Researcher: My target is a DUF2513 domain-containing protein from Aeromonas: MRKDIDFIKRYLNVFIESDAPYVSMHELIDSGFPIEDETVFFHFLLLVEEGYISSVNLERGDLEKLGVHFISARRPVDWTNTPIRITNDGMEFLESINNDDVFEKLKSIGTQPLSVIKEVGIELIKSYAKKKFGLE

The starting design is an 85-residue minibinder: NPFERLEAQRERLERIVEELESGEISPERFDQLLDSIIVYLHRLKRQNDNEELDRQIERVLERIRQYRRRYFHLYREWRRRHHHQ

This is the structural model for those sequences.
Amino acid sequence: MRKDIDFIKRYLNVFIESDAPYVSMHELIDSGFPIEDETVFFHFLLLVEEGYISSVNLERGDLEKLGVHFISARRPVDWTNTPIRITNDGMEFLESINNDDVFEKLKSIGTQPLSVIKEVGIELIKSYAKKKFGLE
Amino acid sequence: NPFERLEAQRERLERIVEELESGEISPERFDQLLDSIIVYLHRLKRQNDNEELDRQIERVLERIRQYRRRYFHLYREWRRRHHHQ
């Protein structure tokens, strides 16, 4: 299954638009991101692996702490309504891809690791800022 | 006995479904109780290396998924009425 950075952008924006410092699994489902969906689950795993989302206790890389319960390869989905937060790394990633011109260029490298996409996005933002403010 | 513990959770599940349908508990409370059963069953599965127990646990988990889908609209309505006016 391939990464979809537009999907990731939409997913992470649920956290930014929340009035609380966290989002529940029910809120993600209501926003169109049910964890039982294989595309949602695939991207959820990537975000957990990169540390872009965590538990409210700042725990990273632990699916059970984020309310996802599976141990076998059969099905990705039992879930509990656990509060989930976007991390500083996740916010930085989202910021790196939120510029429309930058985002369109990043689509061409959408198969690269998320960390590479983030780094290229930051460099593109710096490049556009230099041109806009006459800094080169 | 893990099979006796599983049967207790099955009975608990059917009891809380009846309580939701009768109005004795809110959709929010129902959802919290489902979460506690799910966590318990996954712990029971991890603590016991038993294929028959695993199959029976999976059947209860599937029934929980069915109830959660059936009553999700009640939770969503409850949340709109009671969460941020």

How does it sit?

Modeller: It docks through helices 2 and 3. On helix 2, D31 meets target H26, D35 and I38 lie against target T80, H42 reaches target H69 and D78, and R46 pairs with target E64. On helix 3, L61, R65 and R68 follow target V77 to W79, while F72, Y75 and R79 cover target H26, E27 and I29. All structures and binding effects here are computed, not measured.

Researcher: Would changing the binder's D to Y at position 35 be a gain or a loss for binding?

Modeller: A large predicted loss. Binder D35 rests against target T80 and N81 and hydrogen bonds to the N81 backbone. The variant has no reliable pose, so I can only infer that the bulky ring fits poorly in that small polar site.

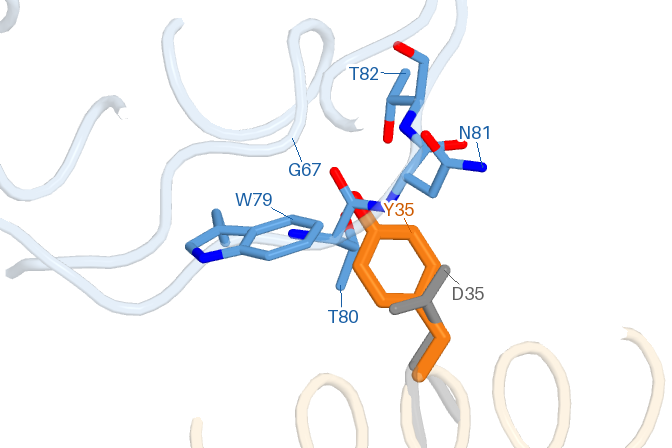
D to Y at position 35, overlaid on the earlier pose near target T80 and N81, with the old side chain gray, the new one orange and target residues blue. Here and below, any dashes link polar atoms that lie close in one sampled model; the text follows the consensus of the predictions, so the two can differ.

Researcher: How does I to Q at position 38 affect affinity?

Modeller: Predicted affinity decreases. Binder I38 presses against target T80, and with glutamine the complex cannot be placed confidently. A flexible amide may be a poor substitute for that hydrophobic contact.

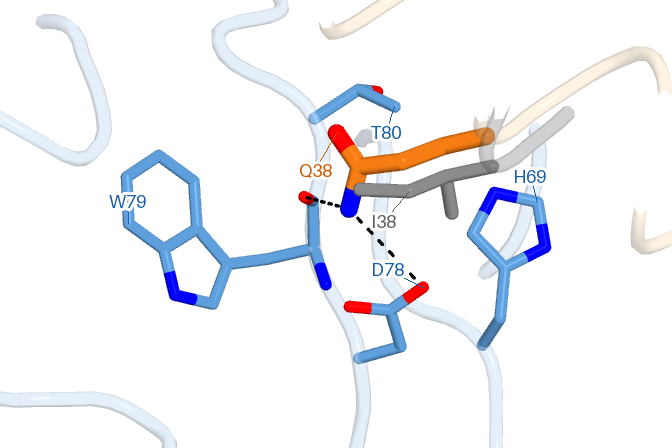
I to Q at position 38, with target H69, D78, W79 and T80.

Researcher: Is E to D at position 51 harmful or helpful?

Modeller: Neither, by the prediction. Both acids lack a lasting target contact from this spot on helix 3, so their length probably matters little.

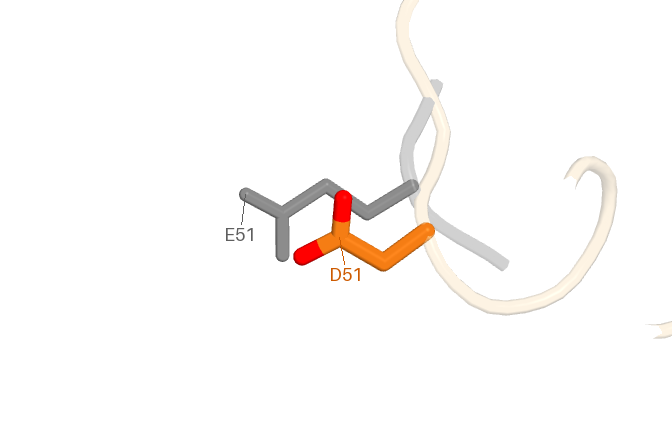
E to D at position 51, with no target residue close enough to draw.

Researcher: Is R to A at position 68 worth synthesizing for tighter binding?

Modeller: No, it is predicted to bind far worse. Binder R68 lies along target W79 and hydrogen bonds to its backbone. Alanine offers neither the reach nor the side-chain donor, which may be why no dependable pose emerges.

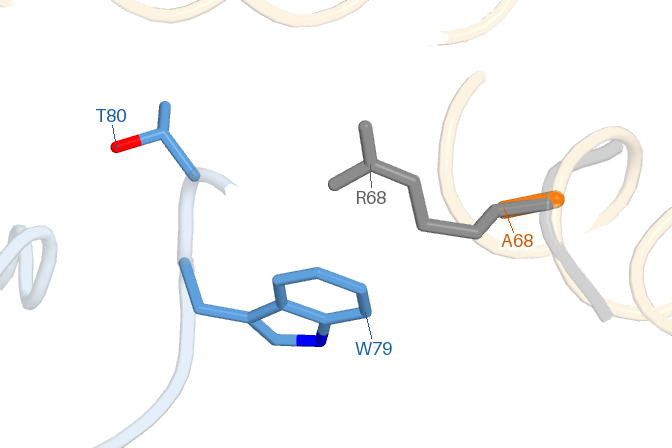
R to A at position 68, overlaid on the earlier pose beside target W79 and T80.

Researcher: Would D to E at position 31 be a gain or a loss?

Modeller: Neither one, as modelled. Both acids touch target H26 and hydrogen bond to it, so the extra methylene seems tolerated. The starting design remains the running best.

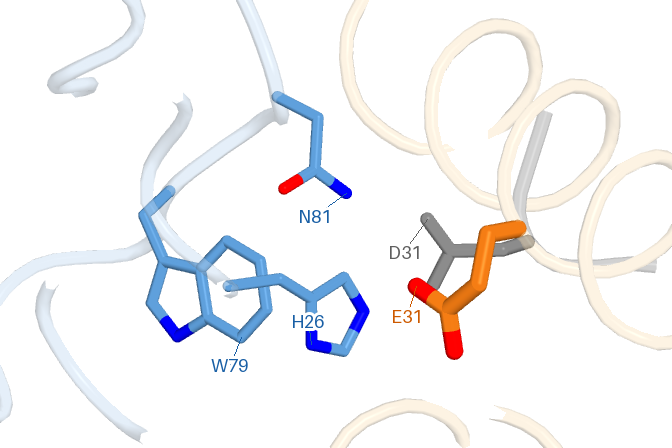
D to E at position 31, with target H26, W79 and N81.

Researcher: Evaluate the effect of H to R at position 42.

Modeller: Computed affinity decreases. Binder H42 fits against target H69 and D78, hydrogen bonding to the latter. Arginine might seem a natural partner for that acid, but its pose is uncertain, leaving the cause unclear.

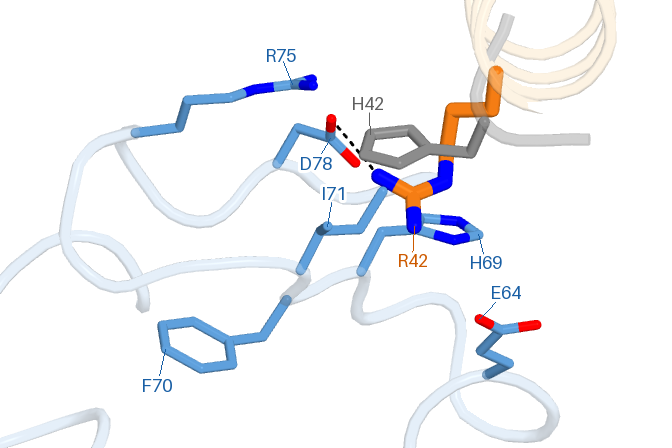
H to R at position 42, with target E64, H69, I71 and D78.

Researcher: Is R to S at position 68 harmful or helpful?

Modeller: Very harmful, the prediction says, again without a trustworthy pose. Serine can hydrogen bond but is probably too short to reach target W79. Together with alanine, it suggests that this position needs length.

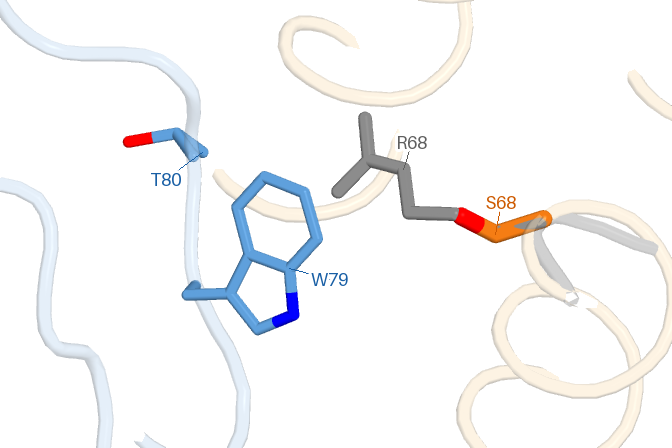
R to S at position 68, overlaid on the earlier pose beside target W79 and T80.

Researcher: Is K to Y at position 45 worth making?

Modeller: Likely yes, since predicted binding improves. Binder K45 has no stable partner on the target, whereas tyrosine settles against target I71. Its ring plausibly gives that hydrophobic side chain a surface to lie on, extending the grip of helix 2. This becomes the running best.

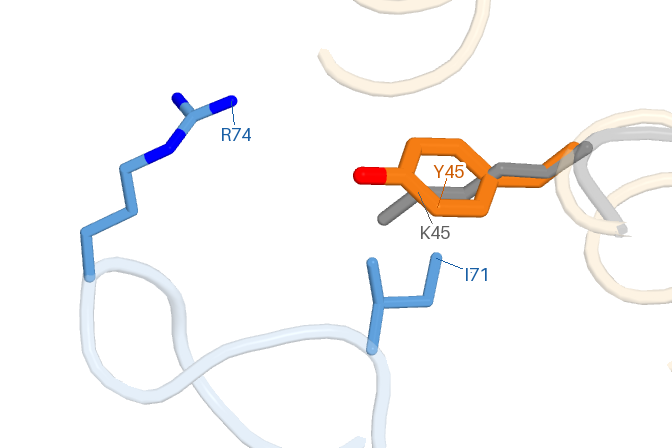
K to Y at position 45, with target I71 and R74.

Researcher: Take H to K at position 42, Y to V at position 45 and E to D at position 58 together. Gain or loss?

Modeller: Neither is predicted. Binder K42 gives up target D78 for a salt bridge to target E64 and a hydrogen bond to target H69. Binder V45 only grazes target I71, though binder L61 now meets it. Binder D58 trades target R74 and R75 for a hydrogen bond to target S72. These shifts may cancel, and none of the mutations is kept.

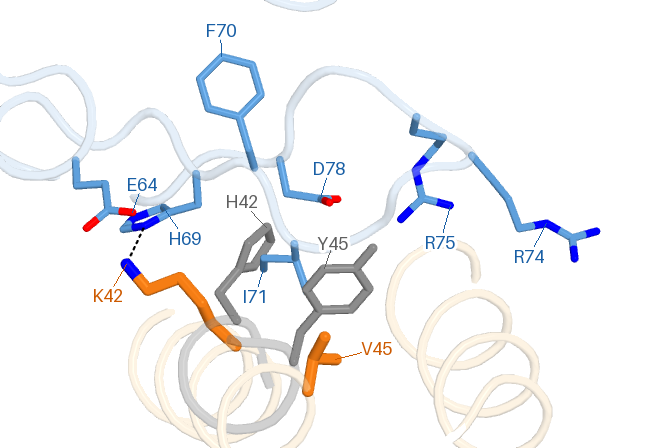
H to K at position 42 and Y to V at position 45, with target E64, H69, I71 and D78.

Researcher: What happens to affinity with S to T at position 26, R to E at position 55 and F to R at position 72?

Modeller: It is predicted to increase. Binder F72 leans on target H26 and I29. Arginine retains the I29 contact, hydrogen bonds to the side chain and backbone of H26, and forms a salt bridge with target D30. Binder Y75 also gains a hydrogen bond to target N81. Binder positions 26 and 55 make no regular contact, so R72 is a plausible contributor, but this round does not isolate it. All three join the running best.

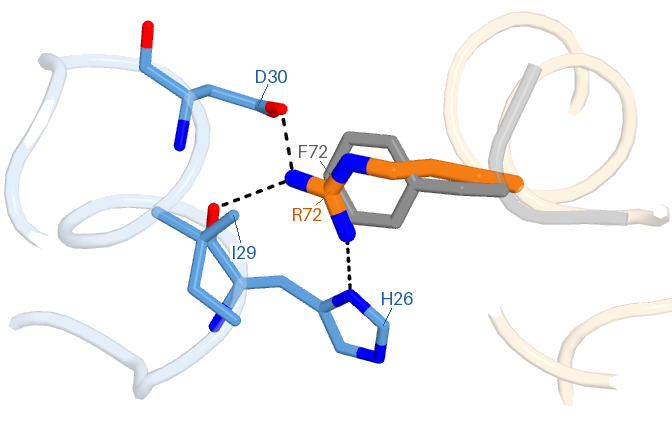
F to R at position 72, with target H26, I29 and D30.

Researcher: Does R to A at position 12 help or harm?

Modeller: Neither, as computed. This helix 1 position does not engage the target with either side chain, and the mutation is left behind.

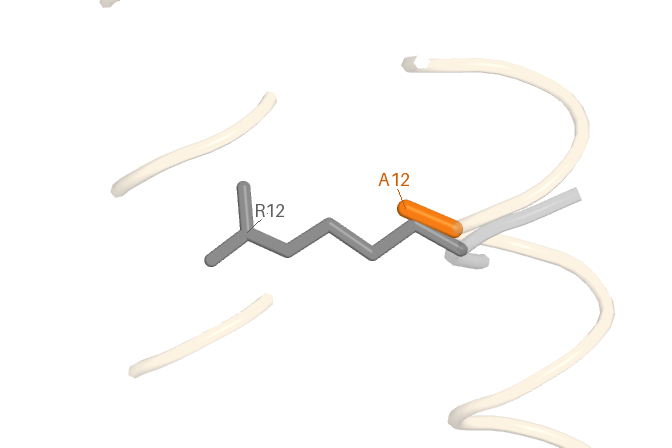
R to A at position 12, with no target residue within drawing range.

Researcher: Would you synthesize D to S at position 35 with H to F at position 42 and R to K at position 72?

Modeller: No, expected binding is far weaker. Binder S35 still touches target T80 but loses the hydrogen bond to target N81. Binder F42 keeps target H69 and I71 but cannot hydrogen bond to target D78. Binder K72 merely brushes target D30, losing arginine's other contacts. Removing polar anchors across the interface probably explains the drop, though no single mutation can be blamed.

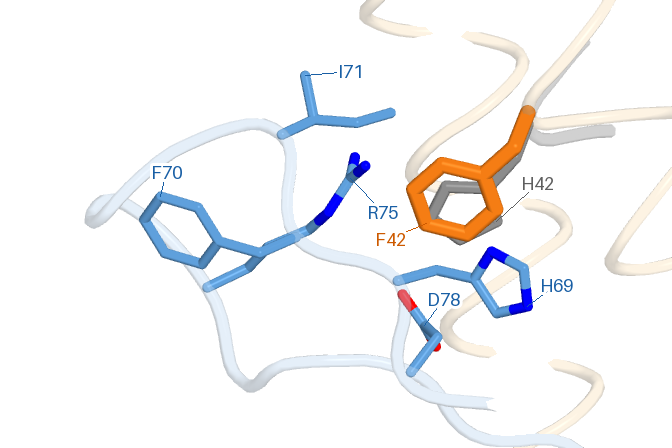
H to F at position 42, with target H69, I71 and D78.

Researcher: Is L to F at position 61 a gain or a loss?

Modeller: A predicted loss. Binder L61 touches target D78, and phenylalanine adds target I71 and R75. However, binder R65 now sits near the similarly charged target R75, and binder Y75 loses its hydrogen bond to target N81. The larger ring may disturb more than it contributes.

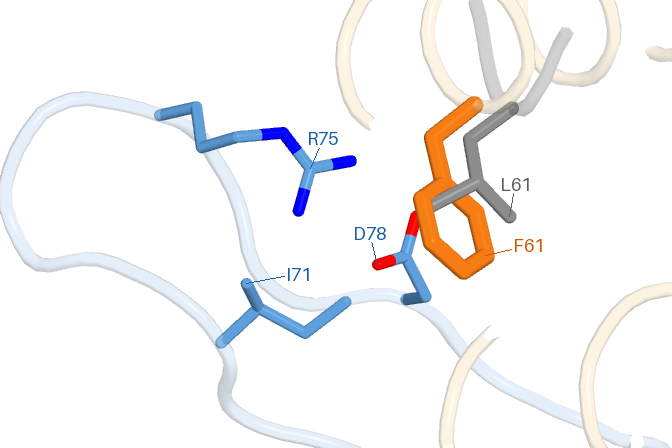
L to F at position 61, with target I71, R75 and D78.

Researcher: Evaluate E to Q at position 58, R to Q at position 72 and Q to R at position 85.

Modeller: There is no discernible effect on predicted affinity. Binder Q58 stays against target R75 and adds a hydrogen bond to it. Binder Q72 still hydrogen bonds to target H26 but lets go of target I29 and D30. Binder position 85 skims target A20 instead of D19. Either the D30 salt bridge is dispensable or the other changes compensate. The running best stands.

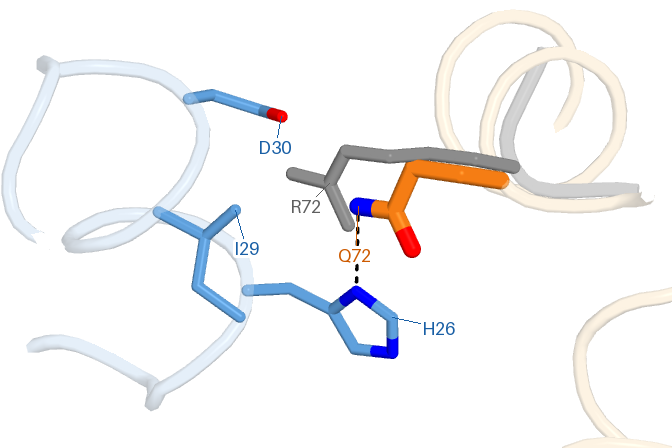
R to Q at position 72, with target H26, I29 and D30.

Researcher: Are I to L at position 38, L to I at position 61 and R to H at position 79 harmful or helpful together?

Modeller: Harmful, in the prediction. Binder L38 keeps target T80 and adds target D78, and binder R65 gains a hydrogen bond to the backbone of target P76. But binder I61 makes only glancing contacts, and binder H79 loses arginine's salt bridge to target E27. Those losses may outweigh the gains, though the mutations cannot be separated.

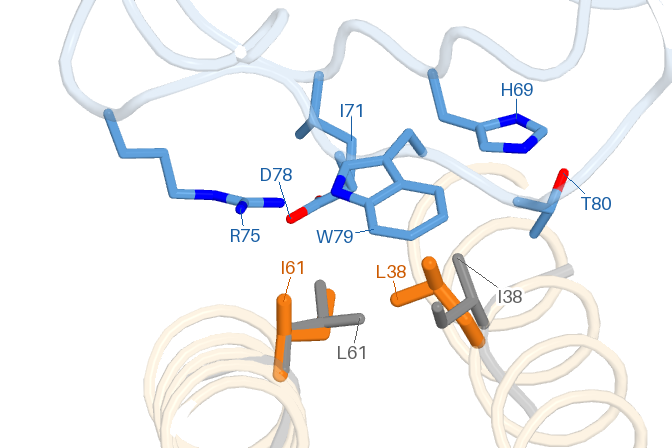
I to L at position 38 and L to I at position 61, with target I71, R75, D78 and T80.

Researcher: Is I to V at position 64 worth synthesizing?

Modeller: Likely yes, as modelled binding improves, making this the running best. The contacts don't explain it. Neither residue steadily touches the target, and packing is lost between binder L61 and target D78 and between binder R76 and target D30.

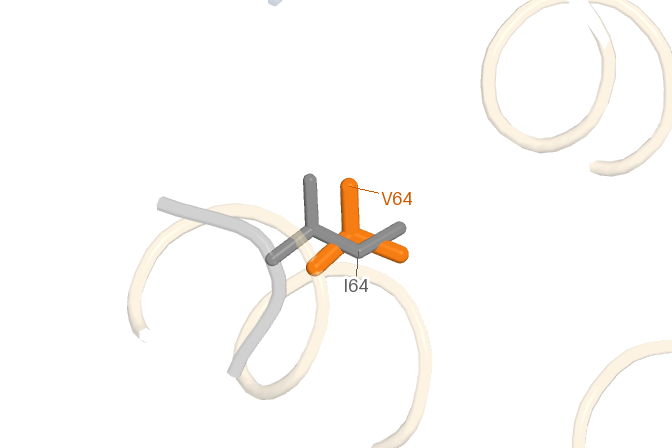
I to V at position 64, with no target residue near enough to show.

Researcher: Would A to G at position 8 be a gain or a loss?

Modeller: Neither one, by the prediction. Glycine can loosen a helix, but neither residue holds any contact with the target from here on helix 1. Alanine stays.

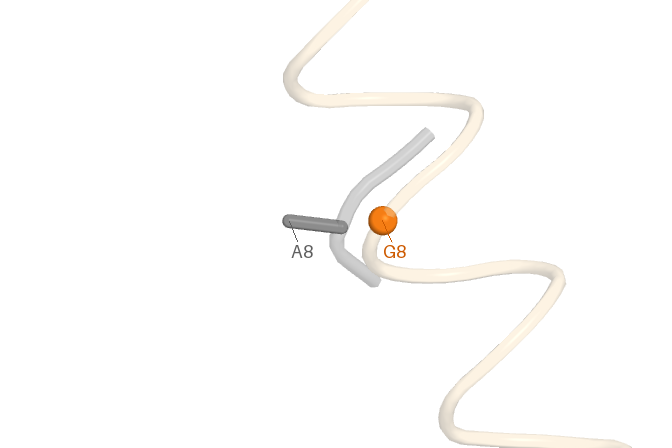
A to G at position 8, with no target residue close enough to appear.

Researcher: Which design comes out best overall?

Modeller: The one carrying S to T at position 26, K to Y at position 45, R to E at position 55, I to V at position 64 and F to R at position 72. It has a confidently modelled interface and is predicted to bind far better than the start: NPFERLEAQRERLERIVEELESGEITPERFDQLLDSIIVYLHRLYRQNDNEELDEQIERVLERVRQYRRRYRHLYREWRRRHHHQ

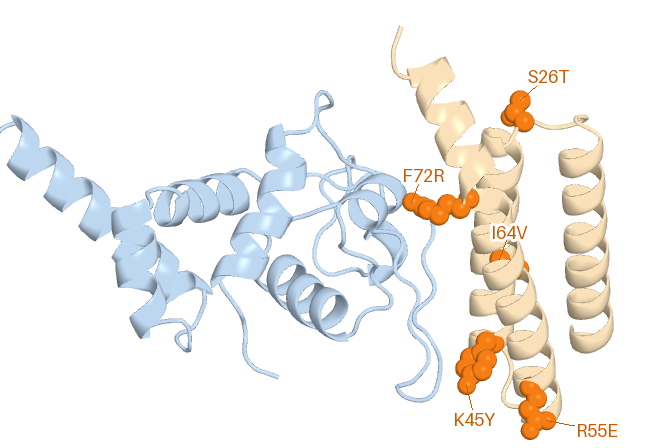
The whole final complex, with the target pale blue, the binder pale orange and side chains that differ from the start as orange spheres.

Researcher: What does this target want from a binder?

Modeller: The predictions favor close packing and hydrogen bonds along target D78 to N81. On the binder, that means a small acid at 35, a branched hydrophobe at 38, histidine at 42 and a long arginine at 68, with R65 pairing with target D78. They also favor tyrosine at 45 against target I71 and, for unclear reasons, valine at 64. Arginine at 72 appears to suit target H26, I29 and D30, though that evidence comes only from combined mutations. Either acid serves at 31.

They argue against short side chains at binder position 68, tyrosine at 35, glutamine at 38, arginine at 42, phenylalanine at 61, and stripping several polar anchors at once.